Mutating an antibody Fv against a Bdellovibrio four helix bundle protein

The target was a four helix bundle protein from Bdellovibrio sp. 28-41-41. Its sequence, which may be one domain of the full protein, was: MAFDGPFDVGRSAYRFFRFRFRTACGLRCGLVIAFGFWMLEKFDAYVVAKEFYQKCKRLELPGILQDQLHRATSSIALNLAEGSGKRTPADQRRFYSISYGSLRECQAILELEDINDPDLKILVNRLGAMLFKLSKKTETKT

The binder was an antibody Fv whose heavy and light variable domains started as: VH: QVQLQQSGPELVRPGASVKMSCKASGYTFTAFWMHWVKQRPGQALEWIGMIGPRKGSTTLNQKFRGKATLNVDKSSNTAYMQLSSLTSEDSAVYYCARLFTPKNYWGQGTTLTVSS VL: DIQMTQSPASLSASVGETVTITCRASENIGNDLTWYQQKQGKSPQLLVYNANRLREGVPSRFSGSGSGTQFSLKINSLQPEDFGGYFCQHESNEPLTFGGGTKLEVK

Predicted complex (target, then binder):
Amino acid sequence: MAFDGPFDVGRSAYRFFRFRFRTACGLRCGLVIAFGFWMLEKFDAYVVAKEFYQKCKRLELPGILQDQLHRATSSIALNLAEGSGKRTPADQRRFYSISYGSLRECQAILELEDINDPDLKILVNRLGAMLFKLSKKTETKT
Amino acid sequence: QVQLQQSGPELVRPGASVKMSCKASGYTFTAFWMHWVKQRPGQALEWIGMIGPRKGSTTLNQKFRGKATLNVDKSSNTAYMQLSSLTSEDSAVYYCARLFTPKNYWGQGTTLTVSS
Amino acid sequence: DIQMTQSPASLSASVGETVTITCRASENIGNDLTWYQQKQGKSPQLLVYNANRLREGVPSRFSGSGSGTQFSLKINSLQPEDFGGYFCQHESNEPLTFGGGTKLEVK
Repeated sequence: MAFDGPFDVGRSAYRFFRFRFRTACGLRCGLVIAFGFWMLEKFDAYVVAKEFYQKCKRLELPGILQDQLHRATSSIALNLAEGSGKRTPADQRRFYSISYGSLRECQAILELEDINDPDLKILVNRLGAMLFKLSKKTETKT
Repeated sequence: QVQLQQSGPELVRPGASVKMSCKASGYTFTAFWMHWVKQRPGQALEWIGMIGPRKGSTTLNQKFRGKATLNVDKSSNTAYMQLSSLTSEDSAVYYCARLFTPKNYWGQGTTLTVSS
Repeated sequence: DIQMTQSPASLSASVGETVTITCRASENIGNDLTWYQQKQGKSPQLLVYNANRLREGVPSRFSGSGSGTQFSLKINSLQPEDFGGYFCQHESNEPLTFGGGTKLEVK
């Protein structure tokens, strides 16, 4: 299970990896984010969301639904990336919940168009489980 | 369950045209691009192009512009490729394929022999 | 166009040996690389997608690795059914291009 890069990290305890491993959440050009690939690549939900985005790009849907699917699939990945850089669990959950809602939108679009690909269904279910857990993971006790 | 059934072998003379078919079943034909690939004996695969069945939009490899024409008939779930101005260089096996990982589906191939 | 350079073109090996086939892309393709097996007279069969993901049902003795421009397919402990042709392919942009292929033959 060894990776060349470090874990995808938050803002505090993991900042010791900043040169090689962690930037502020956001995929930017330039040296500061050169190893950002490695940090997002270690975020399993992001990796699966990127895979889902790329597969959906290769579908042909009616024009409006094509645009909506592209927006929704990209929203999953981008909100995962943004949430991973937030300072508090509540802020993180907010972005992860947006990703989860965007996945539900993708499911609806695929169902409306009768896309019955078993491997897409497996990917959607896998991503859904990850997003559900992330959106609930840091519930605060009262 | 997904099947791509291609038309049978063709023997044609140089200068002629040929049209081959690929009938799809077991999936939503209009949602997935159909690809065409050439393979000469003992040689690497060569991508010809792809067609989006919903709109008929095509993207061709520049090497095949003017050589290959791609079409679909949505009512029969069938893709077609026409090759024109045939020469011996066009003798090959031609595949249709639905390239959507992890399960790429390939037709069985149509053998084209161009002989005088 | 992205060129895929595959090596070796031909490889002889015995059952039980481990072999590695390499593929180099002329531009960064991330992990958009697929490995196929092709038996003589048959259509290609997908083995690995996204550079390192095995298709369901492919034996675990197959593994893919690499990203960017350099990729490898490794076959551990060759079995008689593993002999045949192997090709890489990228899906990064159009045109899709294939490696020149590797013929894996029994020694």

The site on the target combined helices and loops and was rich in charge. A helical stretch presented E51, Q54, K55 and R58, followed by a loop from L59 to P62. A second segment supplied the acidic E113, D114, D117 and D119. Binder residues are labelled heavy or light, unlabelled residues belong to the target, and numbering is sequential along each chain rather than by an antibody scheme.

All structures and changes in binding described here came from computation, not experiment. Each variant was made from the best design so far and compared with it. Mutations came in pairs, so an outcome belonged to the pair, and the reasons offered are inferences.

Heavy G52W/R54I underperformed the starting design in silico by a wide margin. Heavy R54, in CDR-H2, had lain against E60, L61 and P62, made backbone hydrogen bonds with E60 and formed a salt bridge with E113, while heavy G52 had only grazed E60. The variant could not be placed reliably, so its contacts were unknown. Isoleucine cannot form a salt bridge, and tryptophan may have been too large for the space around a glycine.

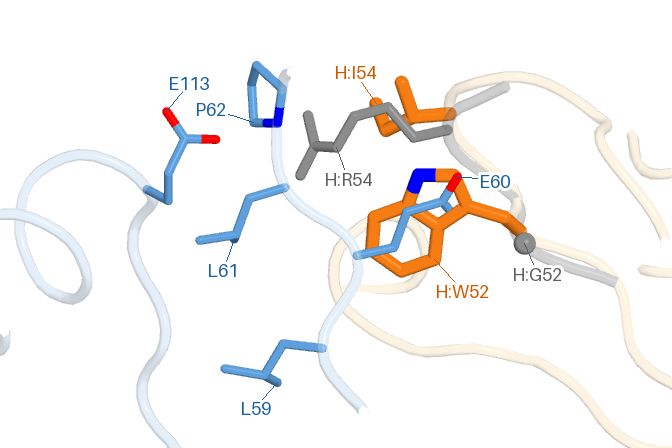
Heavy G52W/R54I is laid onto the earlier pose near target E60, P62 and E113, with old side chains in gray, new ones in orange and target residues in blue. Here and below, any dashes link polar atoms that lie close in one sampled model; a bond that most other predictions lack is treated as absent in the text.

Heavy W33Y/K103R was predicted to boost binding and became the best design so far. In CDR-H1, heavy W33 had merely brushed R58, L59 and E60, whereas the smaller tyrosine settled against R58. In CDR-H3, heavy R103 kept the lysine's packing and salt bridge with D119 and also reached P118. A better seated ring, a broader cationic group beside the aspartate, or both could account for the gain.

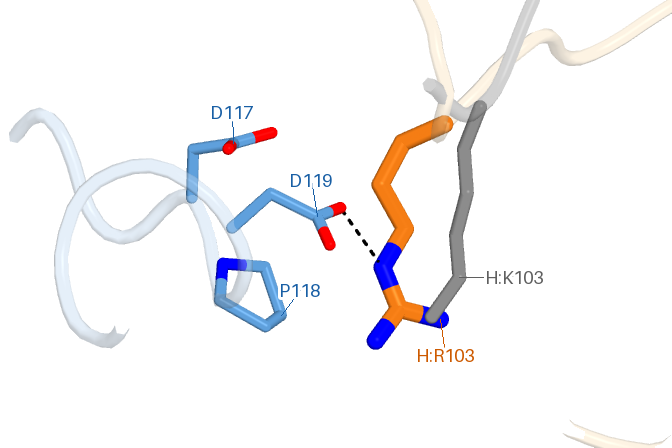
Heavy K103R is shown with target D117, P118 and D119.

Heavy F100D/T101I outperformed that design in silico and was carried forward. Heavy F100 had rested against K55, R58, L59, D117 and L120, and the aspartate exchanged all that packing for a salt bridge with K55. Heavy I101 kept the threonine's backbone hydrogen bond to K55 and added packing against E51, Q54 and K55. Elsewhere, heavy V2 met P118 and heavy T28 bonded to the N116 backbone, while heavy F32 left I115 and heavy R103 left P118. The pair plausibly suited both aspects of this helix, with an acid for the lysine's charged tip and a hydrophobic group for the carbon stems of its long polar side chains.

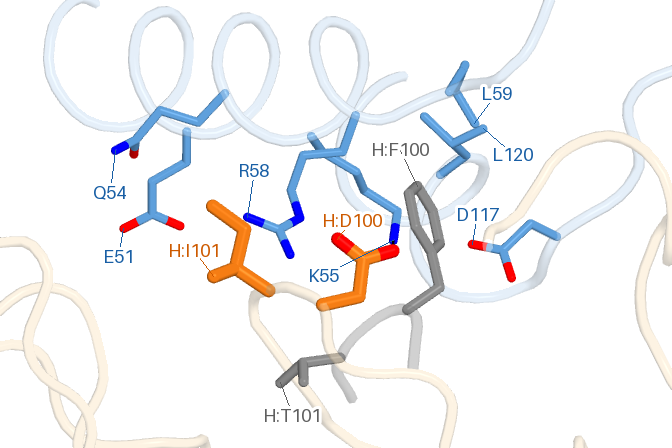
Heavy F100D/T101I is shown among target E51, Q54, K55, R58 and D117.

With heavy F32Y/K55S, predicted binding was boosted again, and both mutations were kept. Heavy Y32 lay against L59 and D117 as the phenylalanine had, and gained a hydrogen bond to D117. Heavy S55 retained the backbone hydrogen bond to E60 and added one from its side chain. Heavy I101 picked up R58, although the recent heavy V2 and heavy T28 contacts with P118 and N116 disappeared, and heavy D100 now sat near the like charge of D117. Hydroxyl groups able to donate hydrogen bonds to the target's carboxylates may have outweighed those costs.

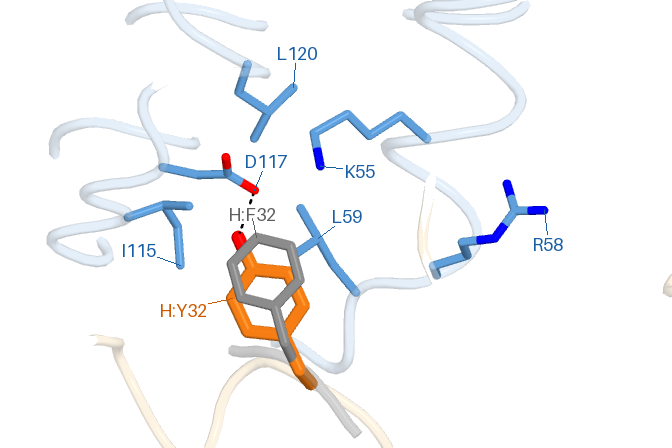
Heavy F32Y is shown with target L59, I115, D117 and L120.

Heavy T30S/D100E was predicted to diminish binding sharply. Heavy position 30 hardly engaged E60 with either side chain. Heavy E100 kept both the salt bridge to K55 and the proximity to D117, but the binder shifted, separating heavy I101 from R58 and letting heavy Y105 hydrogen-bond to D119. The longer acid may have fitted poorly, though these modest contact changes did not explain so large a drop.

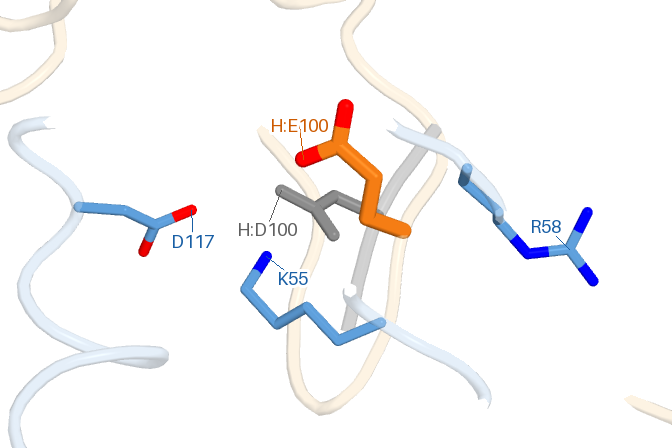
Heavy D100E is shown beside target K55, R58 and D117.

Heavy T30S/R103P also underperformed greatly in silico. Heavy S30 again only skimmed E60, while heavy P103 lost the arginine's packing and salt bridge with D119 and found no stable partner. The pose moved, and heavy D100 lost its salt bridge with K55 while gaining a backbone hydrogen bond to R58. Proline removed a charge and may have reshaped CDR-H3. Since heavy T30S appeared in both this variant and the previous one, its contribution could not be excluded.

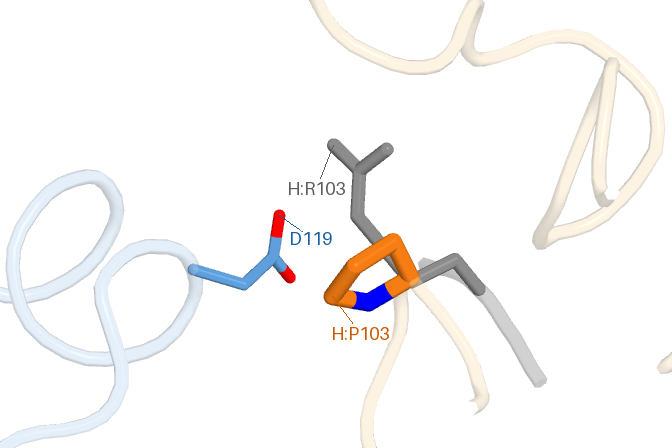
Heavy R103P is shown beside target D119.

Heavy P102Y with light R53K was predicted to diminish binding. Heavy P102 had touched D119, and the tyrosine extended this to E51 and L123, with a hydrogen bond to E51. However, light K53 did not keep the arginine's salt bridge to E51, light Y49 lost its hydrogen bond to the same glutamate, and heavy I101 lost its backbone bond to K55. The new ring contacts apparently did not make up for disturbing the existing polar network.

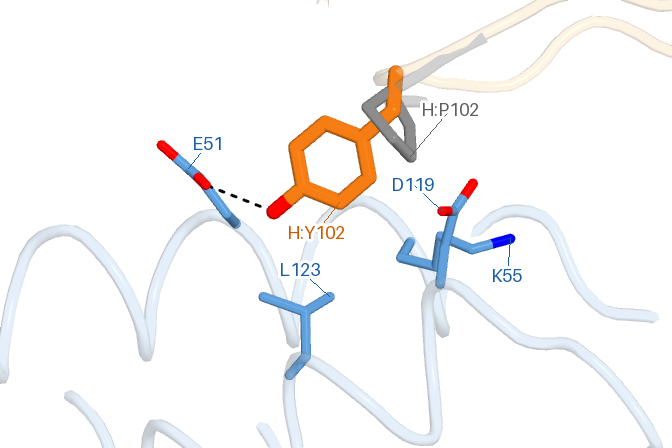
Heavy P102Y is shown with target E51, K55, D119 and L123.

Heavy Y32F/D100Y underperformed the best design so far in silico. Heavy F32 stayed against L59 but no longer packed against or hydrogen-bonded to D117. Heavy Y100 replaced the K55 salt bridge with a hydrogen bond to that residue's backbone and spread across K55, R58, L59, D117 and L120. The binder shifted, and heavy I101 lost its packing with Q54 and K55, suggesting that the ring gained contact partly at its neighbour's expense.

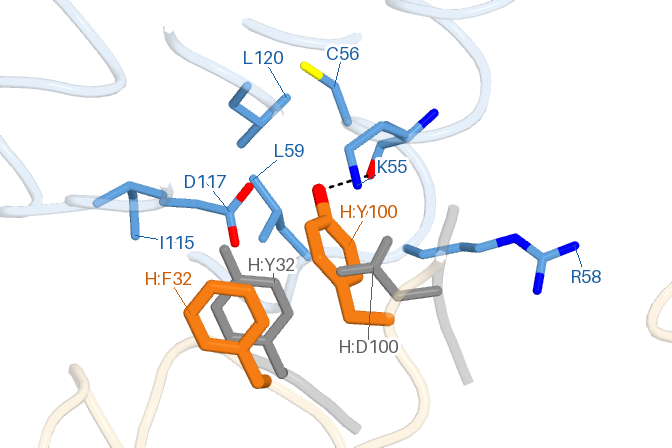
Heavy Y32F/D100Y is shown among target K55, R58, L59, D117 and L120.

For heavy T28S/P102L, the prediction was greatly diminished binding. Heavy S28 kept the threonine's hydrogen bond to the D114 backbone and added one to that of N116. Heavy L102 leaned on L123 instead of D119, and heavy I101 lost its backbone hydrogen bond to K55. That bond had also vanished in the variant containing heavy P102Y, so the rigid proline may have held the adjacent backbone in position.

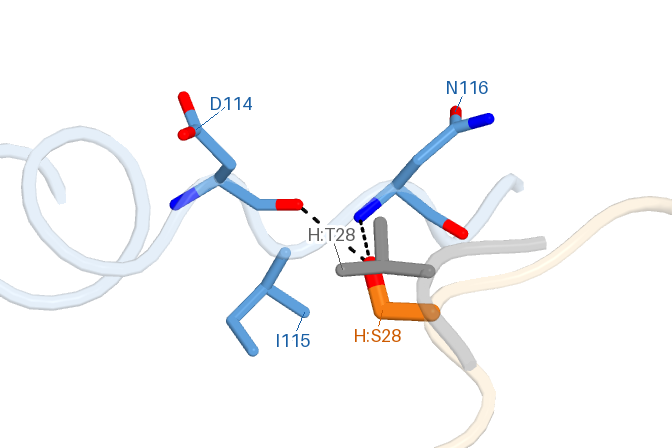
Heavy T28S is shown with target D114, I115 and N116.

Heavy D100Y combined with light D32Q underperformed in silico. The tyrosine again traded the K55 salt bridge for a bond to the K55 backbone, this time lying against K55, R58 and L59. Light D32 had made no consistent contact, and the glutamine only just reached R58. In the altered pose, heavy R98 lost its salt bridge with D117 and heavy Y32 lost its packing there. Both variants with heavy Y100 thus moved the binder and weakened nearby contacts.

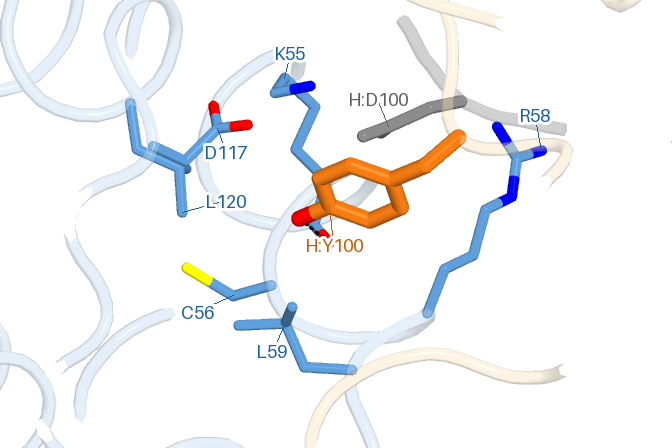
Heavy D100Y is shown with target K55, R58, L59 and D117.

Heavy Y33H/R54Y was predicted to diminish binding. Heavy Y33, which by this stage rested against E60, gave way to a histidine with only glancing contact to R58 and E60. Heavy Y54 still covered E60, L61 and P62, but lacked the hydrogen bonds with E60 and the salt bridge with E113. Heavy D100 gained a salt bridge to R58, apparently too little to offset the looser grip on the target loop.

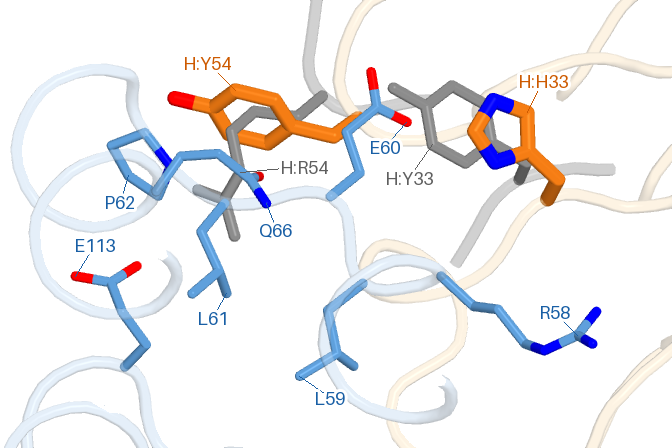
Heavy Y33H/R54Y is shown with target R58, E60, L61, P62 and E113.

In silico, heavy R54K/D100P underperformed severely. No dependable pose emerged, so it was unclear whether heavy K54 kept any of the arginine's contacts with E60, L61, P62 and E113. Lysine preserves the charge but lacks arginine's flat hydrogen-bonding group. Proline at heavy position 100 removed the acid that had paired with K55 and may also have strained the loop.

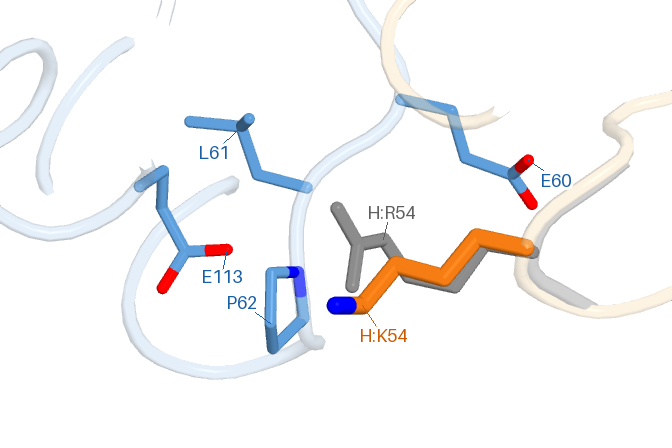
Heavy R54K is laid onto the earlier pose beside target E60, L61, P62 and E113.

Heavy R103Y with light R53I was predicted to diminish binding by a large margin. Heavy Y103 still touched D119 but could not form the salt bridge, and heavy P102 lost contact with that aspartate. Light I53 no longer engaged the target, giving up the salt bridge with E51. Removing the light chain arginine also relieved a like-charge approach to R126, but the loss of charge pairing on both chains probably mattered more.

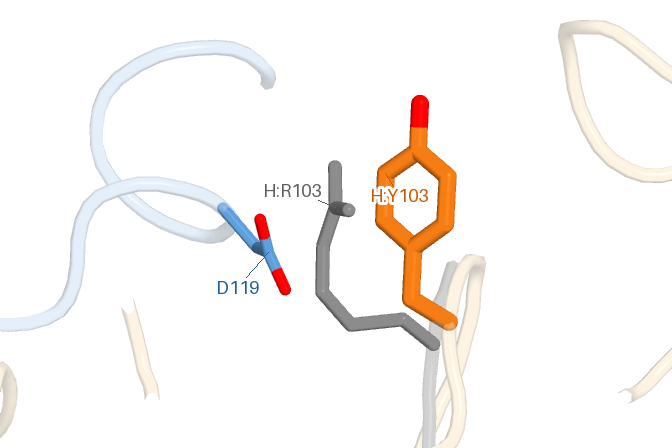
Heavy R103Y is shown next to target D119.

Heavy R54W/R103N underperformed in silico. Heavy W54 retained a backbone hydrogen bond to E60 and packing with E60 and P62, but lost L61, the bond to the E60 backbone and the E113 salt bridge. Heavy N103 stayed against D119 with a neutral hydrogen bond in place of the salt bridge. The pose also shifted. Neutral side chains seemed to be incomplete substitutes for arginine opposite these acids.

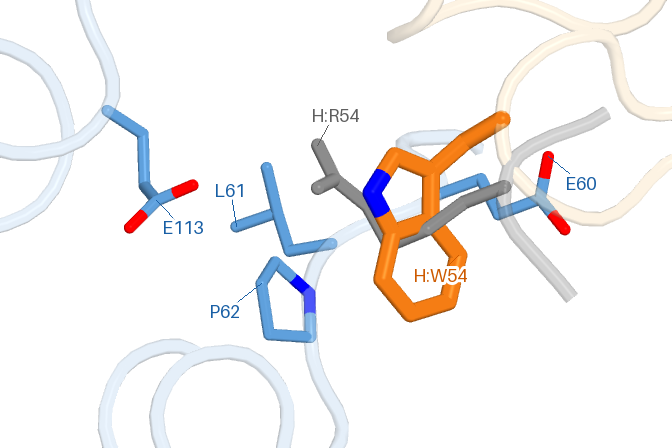
Heavy R54W is shown with target E60, L61, P62 and E113.

Heavy D100S/I101T underperformed the best design so far in silico by a long way. Heavy D100 had formed a salt bridge with K55, while heavy I101 had lain along Q54, K55 and R58 and made a backbone hydrogen bond to K55. The variant's position on the target was too uncertain for new contacts to be read. Serine has no charge to offer the lysine, and threonine, the starting residue at heavy 101, has less hydrophobic surface than isoleucine, so together they may have left CDR-H3 poorly anchored to the helix.

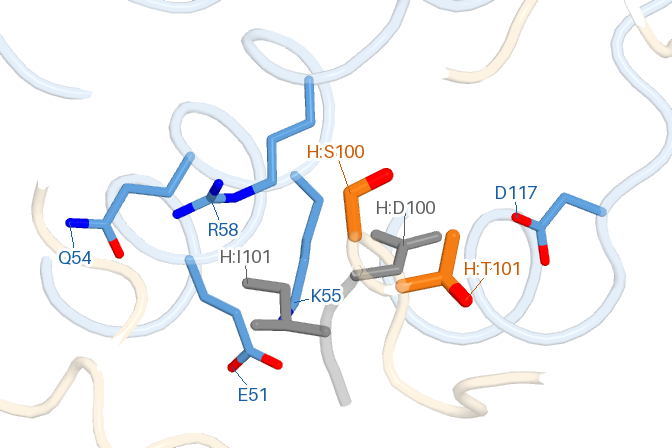
Heavy D100S/I101T is shown with target E51, Q54, K55, R58 and D117.

Heavy R103V with light Y49F was predicted to diminish binding. The short valine scarcely reached D119, the arginine's salt bridge partner, and heavy P102 lost its contact there too. Light F49, a framework position, stayed against E51 but lacked the hydroxyl for the tyrosine's hydrogen bond. Each mutation took a polar partner away from a target carboxylate, a likely reason for the decline.

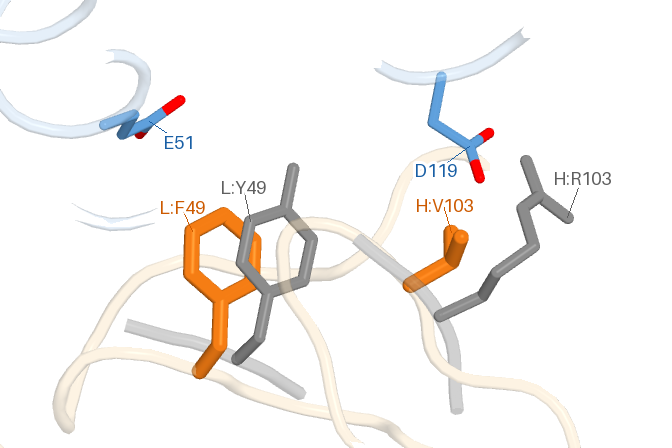
Light Y49F and heavy R103V are shown with target E51 and D119.

The best design overall carried heavy F32Y/W33Y/K55S/F100D/T101I/K103R with an unchanged light chain. It far outperformed the starting design in silico, and its interface was modelled with confidence. Its sequence was: VH: QVQLQQSGPELVRPGASVKMSCKASGYTFTAYYMHWVKQRPGQALEWIGMIGPRSGSTTLNQKFRGKATLNVDKSSNTAYMQLSSLTSEDSAVYYCARLDIPRNYWGQGTTLTVSS VL: DIQMTQSPASLSASVGETVTITCRASENIGNDLTWYQQKQGKSPQLLVYNANRLREGVPSRFSGSGSGTQFSLKINSLQPEDFGGYFCQHESNEPLTFGGGTKLEVK

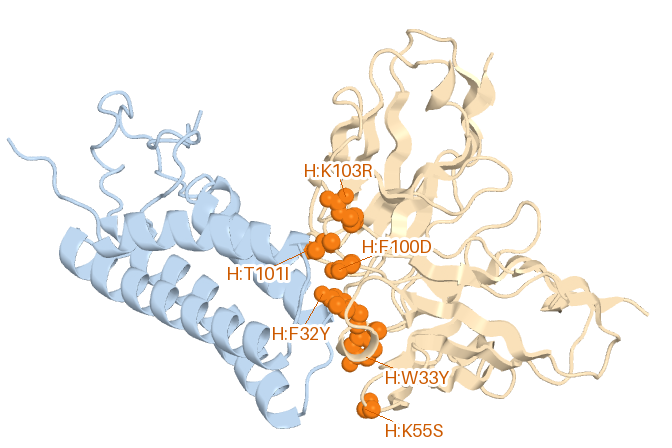
The whole final complex is shown with the target in pale blue, the binder in pale orange and the side chains that differ from the start as orange spheres.

The predictions favored a binder that gave this site's charged residues specific partners. Arginines at heavy 54, heavy 98, heavy 103 and light 53 paired with E113, D117, D119 and E51 respectively, while heavy D100 paired with K55 and light E91 with R58. Hydroxyl-bearing side chains served the acids too, with heavy Y32 at D117, heavy S55 at E60 and light Y49 at E51. Light N31 and light N50 hydrogen-bonded to Q54, and heavy T28 and heavy A31 held the backbone of D114 and E60. For packing, the favored design placed heavy Y33 against E60, hydrophobic heavy I101 along the helix and heavy P102 beside D119.

The predictions disfavored variants that replaced heavy R54 or light R53, even with lysine, made heavy position 103 neutral, removed the heavy 102 proline, or stripped the hydroxyl from heavy Y32 or light Y49. They also went against new prolines in CDR-H3 and every alternative tried to the short acid at heavy 100. These preferences all came from paired mutations, but together they pointed toward preserving salt bridges, hydrogen bonds and CDR-H3 shape over adding bulk to cover more surface.